The target was a capsid protein from Streptococcus, possibly a single domain of it. Its binding site spanned strands and loops, with exposed aromatic side chains set among many acidic ones.

Target sequence: MDFLQRLKDSINQIPDLPFKMKVGYLDDSESLVVYTLPNSAVKREYYDGTKELTLNLEIAIKSQDGQMAEATLWSISSHLESLTELVSSDDSFTFEDIEVASRPFVNAVHERGWLVFLLNAKANITQFKKEKQK

Starting design, a 68-residue minibinder: NEEEIKAMVSYYNRLIKEAVKAGDYEAAEKAIEKFAEEAEKRGLPFRRYRRRKSGKPKYLALKIPLPQ

Computed backbone of the complex, before any changes:
Amino acid sequence: MDFLQRLKDSINQIPDLPFKMKVGYLDDSESLVVYTLPNSAVKREYYDGTKELTLNLEIAIKSQDGQMAEATLWSISSHLESLTELVSSDDSFTFEDIEVASRPFVNAVHERGWLVFLLNAKANITQFKKEKQK
Amino acid sequence: NEEEIKAMVSYYNRLIKEAVKAGDYEAAEKAIEKFAEEAEKRGLPFRRYRRRKSGKPKYLALKIPLPQ
Repeated sequence: MDFLQRLKDSINQIPDLPFKMKVGYLDDSESLVVYTLPNSAVKREYYDGTKELTLNLEIAIKSQDGQMAEATLWSISSHLESLTELVSSDDSFTFEDIEVASRPFVNAVHERGWLVFLLNAKANITQFKKEKQK
Repeated sequence: NEEEIKAMVSYYNRLIKEAVKAGDYEAAEKAIEKFAEEAEKRGLPFRRYRRRKSGKPKYLALKIPLPQ
């Protein structure tokens, strides 16, 4: 199910994004990432294996420039608030909506002036069951 | 019973998929309406889904939720 890849691609189209987002986790240098958190919920299940989900998402930016890092997350927050469509490349999901769950906030101060800022969001999607091919 | 519901769901989903693959959206709609009728006869709730791909209706479906 390609939801995170489609979300990453959408975010990477923001003008003046200082560097590209990846699906994954922060590394030891400047990075911008998105990943799922625990506690995603199944709102409804269907006889054909379809599920309506609420995904808990976290976007993290690591940088030595706290002003740029925070501004980047505010830009991403505004993008998410106006997002009305994400289209799966393999029809594995449909997008319903996404809401920003928290304001950008500093999570950690690391050695040598590295900062981590976080943004939390909740996405409501419908996930379809994969078909077996032979 | 549950097995009958699963069989009905499987049957109509197959009809709808085959019609959509053939580009016969009229047949797909007729299968969805028949599916809805069979669900109503059994007192089952259902939801209609119309999906878009590249701005066009690509996916017609009727889905029956599991009991809560």

The binder's first helix lay against target Tyr47, while its two strands reached toward target Tyr46, Asp91 and Phe128. Near its C-terminus, Ile64 and Leu66 formed backbone hydrogen bonds with target Tyr47 and Glu45. Every structure and binding effect described here came from computation rather than experiment.

Round 1 applied V9N+N13Q+P65H to the starting design. Binder Val9 had rested on target Tyr47, Asn13 had grazed Asp48, and Pro65 had lain against Arg44 and Tyr46. Together, the mutations shifted predicted binding sharply for the worse. The variant could not be placed reliably on the target. Making two nonpolar contact residues polar may have been costly, but their effects could not be separated.

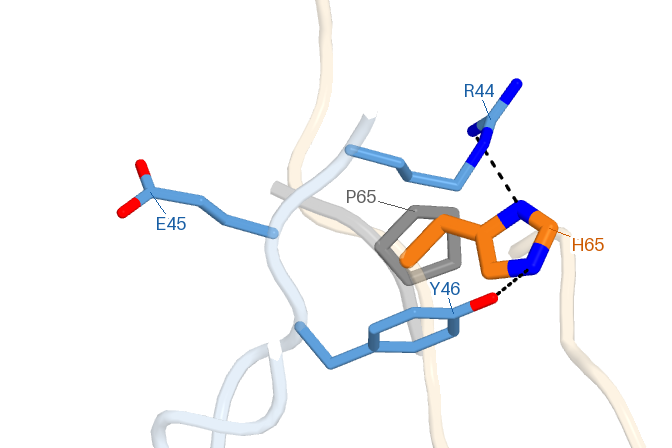
P65H beside target Arg44, Glu45 and Tyr46, with the old side chain in gray, the new one in orange and target residues in blue. Here and below, any dashes link polar atoms that lie close in one sampled model; the text follows the consensus of the predictions, so the two can differ.

Round 2 tested N13S, shortening the helix residue that brushed target Asp48. The binding outlook was likely neutral, and the starting design remained the current lead. Ser13 made no lasting contact, suggesting that the asparagine had contributed little.

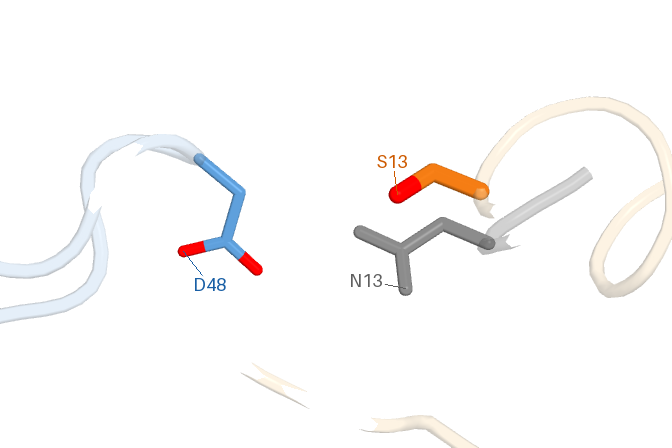
N13S near target Asp48.

Round 3 combined E2H+K63L. Binder Glu2 had packed against and hydrogen-bonded to target Tyr47. Lys63, on the second strand, had touched Tyr46, Thr50 and Phe128, with a hydrogen bond to Thr50 and a salt bridge to Asp48. Once the pair was introduced, the design was predicted to bind more tightly and became the current lead. His2 kept the packing on Tyr47, and Leu63 retained only Tyr46 and Thr50. Elsewhere, binder Tyr49 gained a hydrogen bond to target Glu96, while binder Arg51 lost its salt bridge to Asp91. Leucine may have been cheaper to bury than lysine, or removing a glutamate may have helped near this acidic surface.

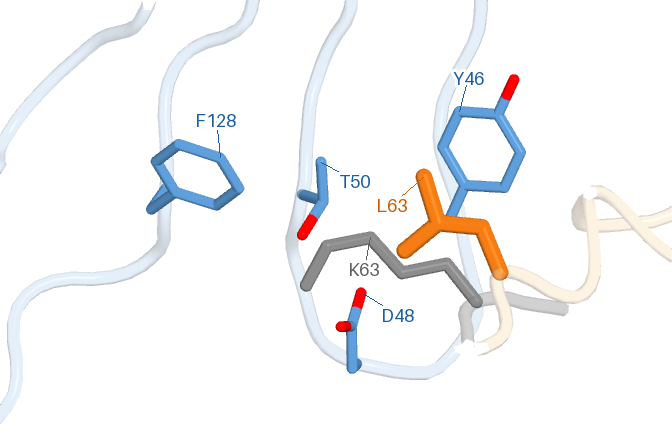
K63L among target Tyr46, Asp48, Thr50 and Phe128.

Round 4 tried Y59F+P67F. Binder Tyr59, on the second strand, had no stable target contact, while Pro67 in the tail rested on target Tyr47. The predicted effect on affinity was detrimental. Neither phenylalanine engaged the target, and binder Tyr49 lost its contacts with Glu96 and Thr126. Proline's compact, rigid ring may have helped seat the tail, although the missing hydroxyl at position 59 could also have mattered.

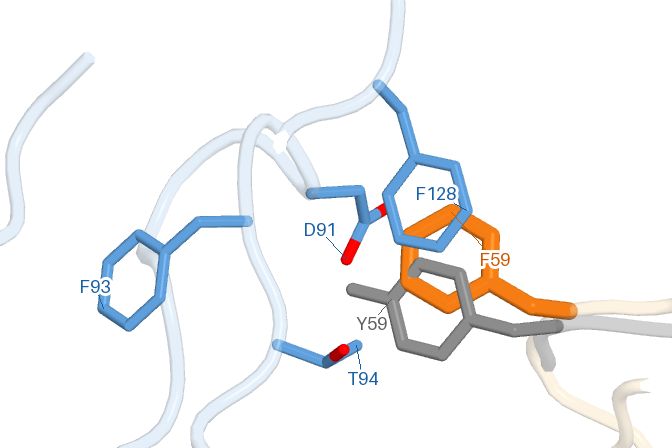
Y59F with target Asp91, Phe93, Thr94 and Phe128.

Round 5 introduced R51V+L63F. Binder Arg51, on the first strand, had no persistent contact in the current lead, and Leu63 sat against target Tyr46 and Thr50. Compared with that lead, the modelled binding outcome was a large loss. Val51 stayed clear of the target. Phe63 additionally reached Asp48 and Phe128, but binder Tyr49 again parted from Glu96 and Thr126. The larger ring may have displaced the neighboring strand, and losing a positive charge may have added to the cost.

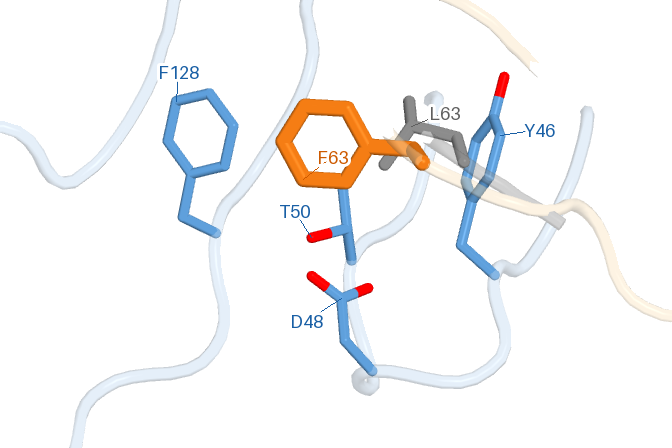
L63F among target Tyr46, Asp48, Thr50 and Phe128.

Round 6 paired K17R+P67A. Binder Lys17, on the helix, had packed against target Glu131 and formed a salt bridge with it, while Pro67 touched Tyr47. Placed in the current lead, the mutations shifted computed binding unfavorably. Arg17 only grazed Glu131, Ala67 lost Tyr47, and binder Tyr49 gave up its hydrogen bond to Glu96. Keeping the charge had not kept the salt bridge, and alanine was probably a poor substitute for the proline ring.

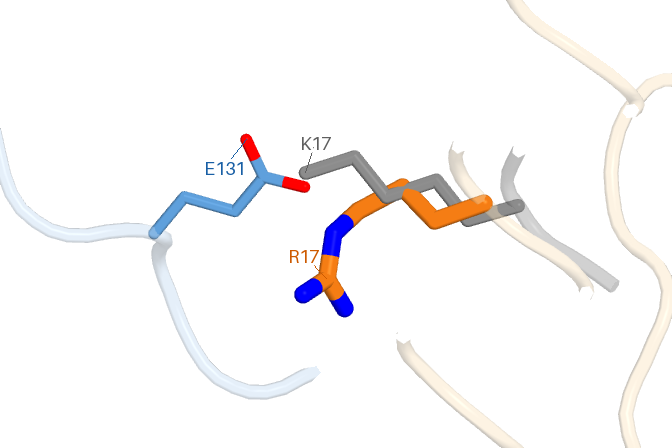
K17R beside target Glu131.

Round 7 made the single mutation I5E, at a helix position that packed against target Tyr47. The binding outlook was likely negative, by a wide margin. Glu5 still touched the ring, but binder His2 lost Tyr47, Val9 lost a contact with Asp48, and Tyr49 lost its bond to Glu96. A carboxylate in a hydrophobic contact, facing an acidic target, probably unsettled the helix's approach.

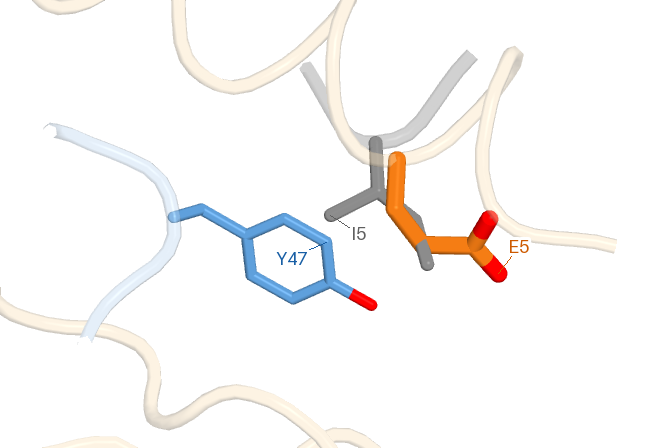
I5E against target Tyr47.

Round 8 tested L63W, enlarging the side chain that lay on target Tyr46 and Thr50. With tryptophan introduced, the design became a weaker binder in the prediction. Trp63 kept both partners and added Thr126 and Phe128, while binder Tyr49 lost Thr126 and Glu96. As with phenylalanine, a bulky ring seemed to gain contacts at its neighbor's expense, so touching more of the target did not mean fitting it better.

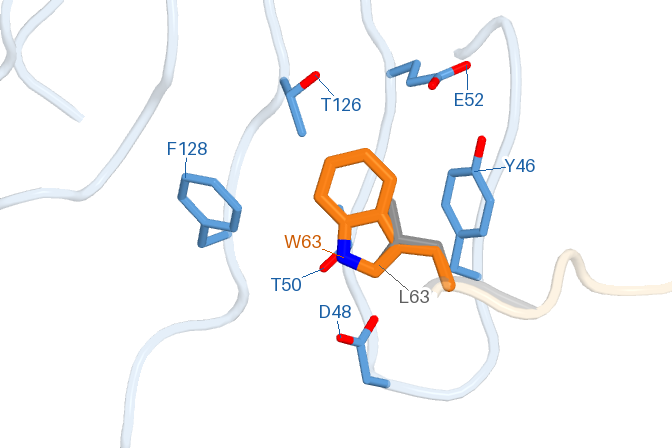
L63W with target Tyr46, Asp48, Thr50, Glu52, Thr126 and Phe128.

Round 9 tried H2F+I5F, at two helix positions that both rested on target Tyr47. The expected effect on affinity was strongly detrimental. No dependable bound arrangement emerged. Two phenyl rings may have crowded the tyrosine, though this could not be pinned on either one.

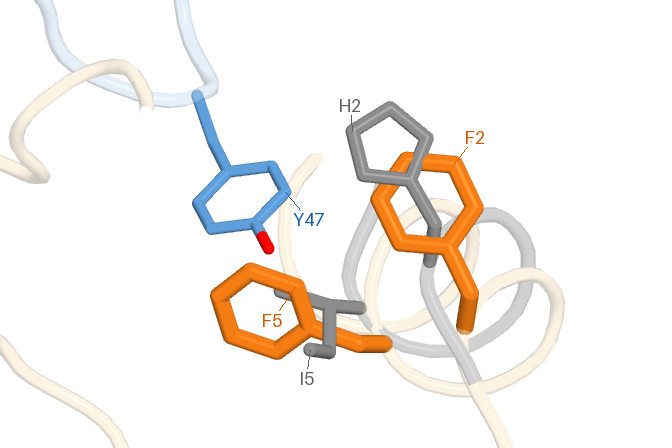
H2F+I5F near target Tyr47, with the variant laid onto the earlier design's pose.

Round 10 combined K17R+R51Y+P65L. Binder Lys17 had paired with target Glu131, Arg51 had no regular partner, and Pro65 had touched Arg44 and Tyr46. Against the current lead, the predicted binding outcome was a loss. Arg17 kept the salt bridge this time and Tyr51 reached Thr94, but Leu65 lost Arg44 and binder Tyr49 lost its bond to Glu96. A less rigid tail or the missing charge at position 51 could have been responsible.

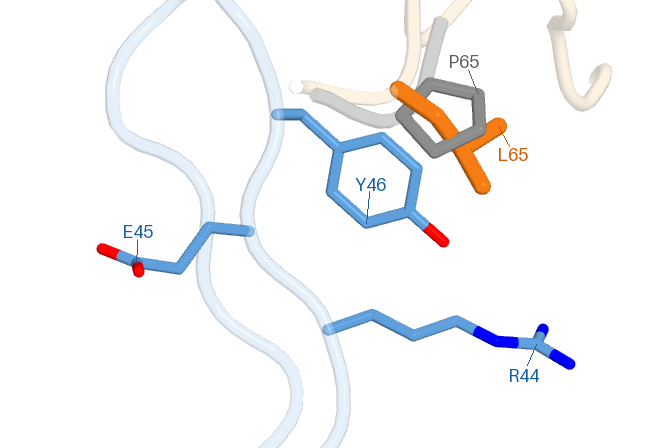
P65L beside target Arg44, Glu45 and Tyr46.

Round 11 introduced H2L+K53R+L66I. Binder His2 had rested on target Tyr47, and Lys53, in a loop, had skimmed Asp91. Leu66 had packed along Glu45, Tyr46 and Tyr47, with its backbone bonded to Glu45. These mutations shifted predicted binding favorably and were carried forward as the current lead. Leu2 and Ile66 preserved their predecessors' contacts, and Arg53 formed a salt bridge with Asp91, although binder Lys6 left Tyr47. The salt bridge was a plausible contributor, as were leucine's nonpolar surface and isoleucine's preference for an extended backbone, but none was tested alone.

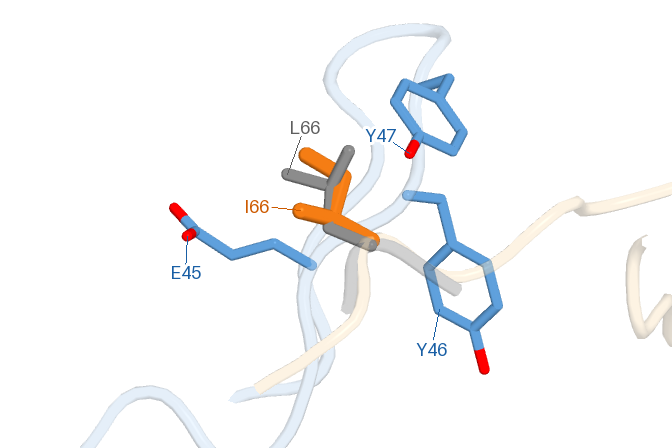
L66I along target Glu45, Tyr46 and Tyr47.

Round 12 tested R51I, replacing a binder arginine that still had no steady hold on the target. The binding outlook was likely negative. Ile51 gained packing against target Thr94, so the contacts did not explain the result. Valine, tyrosine and isoleucine here had all appeared in poorer variants, suggesting that positive charge near the acidic loop helped even without a fixed partner.

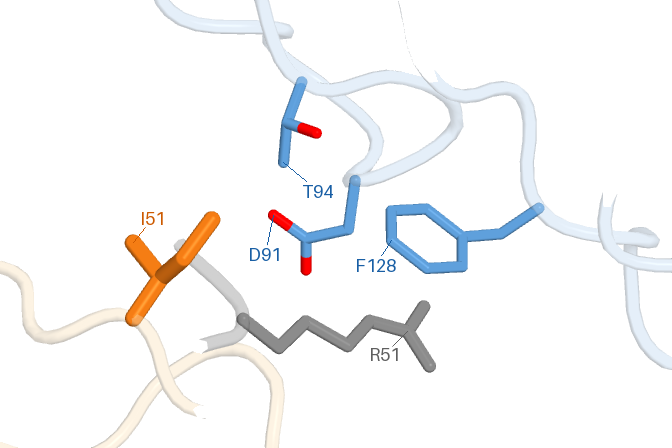
R51I with target Asp91, Thr94 and Phe128.

Round 13 tried R52A+L63E+I66K. Binder Arg52, in the loop, had no consistent contact, Leu63 lay on target Tyr46 and Thr50, and Ile66 ran along Glu45, Tyr46 and Tyr47. Once these were introduced, the design was expected to be a much weaker binder. Its position on the target became uncertain. Charging two hydrophobic contact residues was a likely cause, particularly with a glutamate placed near target Asp48.

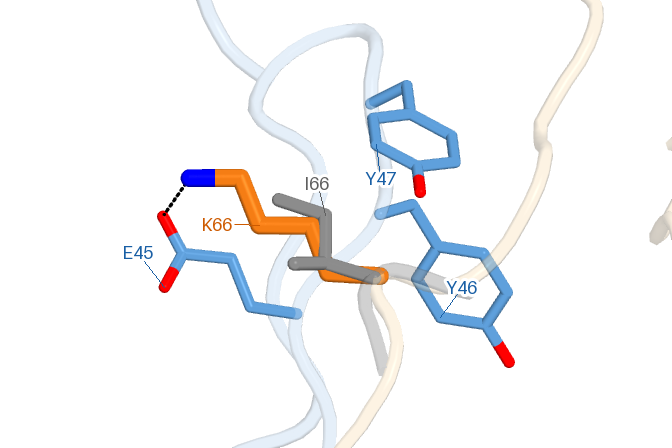
I66K along target Glu45, Tyr46 and Tyr47.

Round 14 made Y49V on the first strand, where the binder's tyrosine had hydrogen-bonded to target Glu96 and packed against Thr126 and Phe128. The computed effect on affinity was beneficial, and this variant became the current lead. Val49 touched only Phe128. Binder Arg47 gained a salt bridge to Glu96, and Arg51 packed against Asp91 and paired with its charge, while Arg53 lost its own bridge to Asp91. The smaller, strand-favoring valine may have let the arginines settle closer. The tyrosine's hydrogen bond, missing from so many poorer variants, had apparently been dispensable.

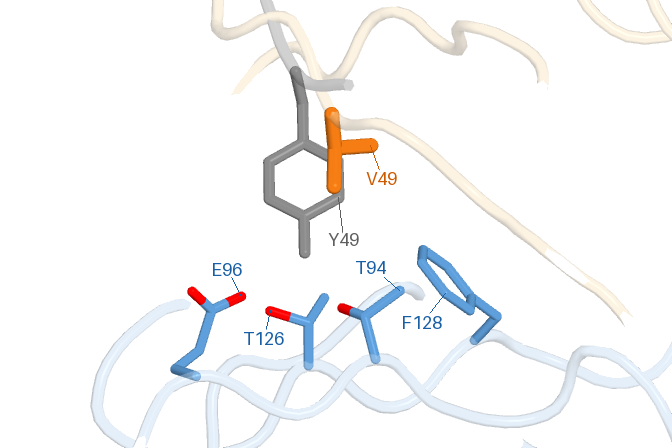
Y49V with target Thr94, Glu96, Thr126 and Phe128.

Round 15 paired Y59K+A61K on the second strand. In the current lead, binder Tyr59 packed against and hydrogen-bonded to target Asp91, whereas Ala61 had no stable contact. Relative to that lead, the predicted binding outcome was a heavy loss. Lys61 formed a salt bridge with Asp48 and touched Phe128, but Lys59 disengaged. Binder Arg47 lost its bridge to Glu96 and came close to target Arg44, a like charge, while binder Arg51 and Val9 also lost packing. The added lysines seemed to disrupt more than they supplied.

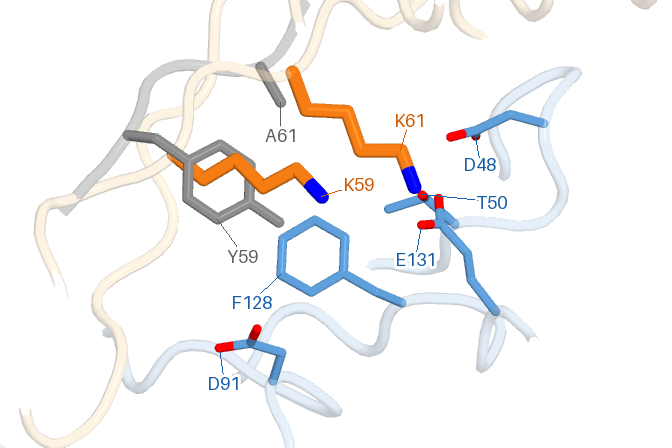
Y59K+A61K with target Asp48, Thr50, Asp91, Phe128 and Glu131.

Round 16 combined R50S+R53Q+Y59K. Binder Arg50 had brushed target Thr94, Arg53 had touched Asp90 and hydrogen-bonded to the backbone of Ser89, and Tyr59 had held Asp91. In the current lead, the mutations shifted modelled binding unfavorably. Ser50 made no lasting contact, Gln53 moved to Val87, and Lys59 to Phe128. Binder Arg51 lost Phe128, and Arg52 lost the packing on Val87 and salt bridge with Glu85 that it made in the lead. Removing two arginines and the tyrosine probably loosened the grip on the acidic loop.

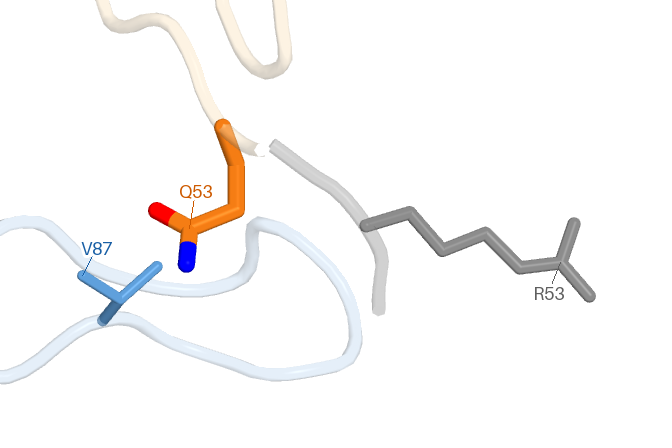
R53Q near target Val87, with the old binder laid onto the new pose.

Round 17 tried K17R+Y59K. Binder Lys17 had formed salt bridges with target Asp91 and Glu131, and Tyr59 had been bonded to Asp91. The binding outlook was likely negative. Arg17 kept only packing on Glu131, and Lys59 again lay on Phe128. Binder Arg51 lost Phe128 and its hydrogen bond to the Asp91 backbone, and Arg52 lost Glu85. Both mutations removed contacts with Asp91, so either could have weakened that network.

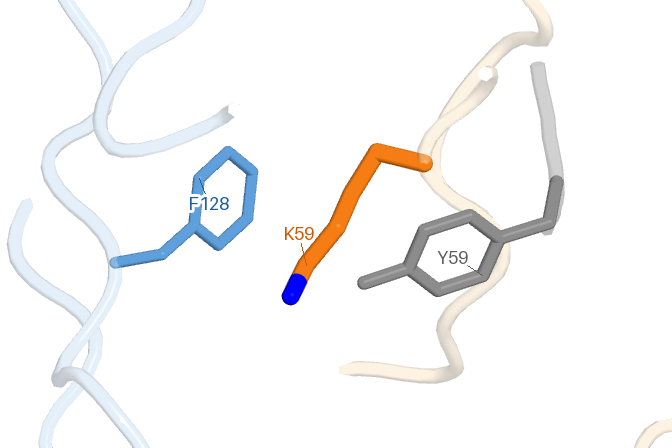
Y59K near target Phe128, with the old binder laid onto the new pose.

The best design was the round 14 lead, carrying E2L+Y49V+K53R+K63L+L66I relative to the start. It was predicted to bind far better than the starting design, with a confidently modelled interface.

Final sequence: NLEEIKAMVSYYNRLIKEAVKAGDYEAAEKAIEKFAEEAEKRGLPFRRVRRRRSGKPKYLALLIPIPQ

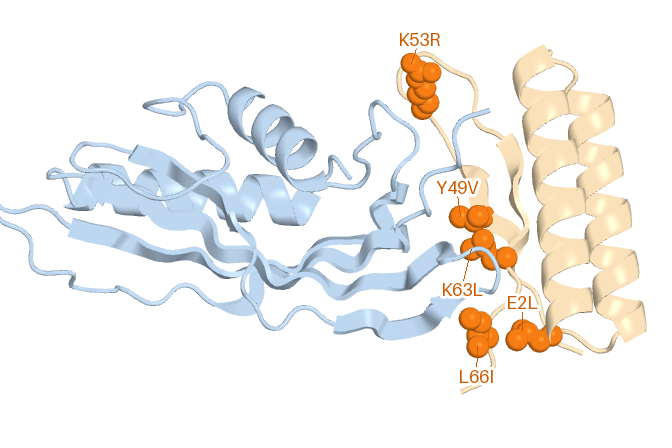
The whole final complex, with the target in pale blue, the binder in pale orange and side chains that differ from the start as orange spheres.

The predictions favored a binder that met two kinds of surface. Around target Tyr46 and Tyr47, they favored moderately sized nonpolar side chains: binder Leu2 and Ile5 on Tyr47, Leu63 on Tyr46 and Thr50, and a tail of Ile64, Pro65, Ile66 and Pro67 held by backbone hydrogen bonds. Against target Phe128, a compact valine at binder position 49 was preferred to tyrosine.

Around the target's acidic residues, they favored well-placed positive charges and hydrogen-bond donors. Binder Arg47 paired with Glu52 and Glu96, Arg52 with Glu85, and Arg53 with the Ser89 backbone, while Lys17, Arg51 and Tyr59 converged on Asp91.

The clearest things to avoid, each tested alone, were glutamate at binder position 5, tryptophan at 63 and trading Arg51 for isoleucine. Combined mutations also argued, less directly, against replacing the tail prolines, Lys17 or Tyr59, crowding target Tyr47 with aromatic rings, and adding lysines simply because the target was acidic.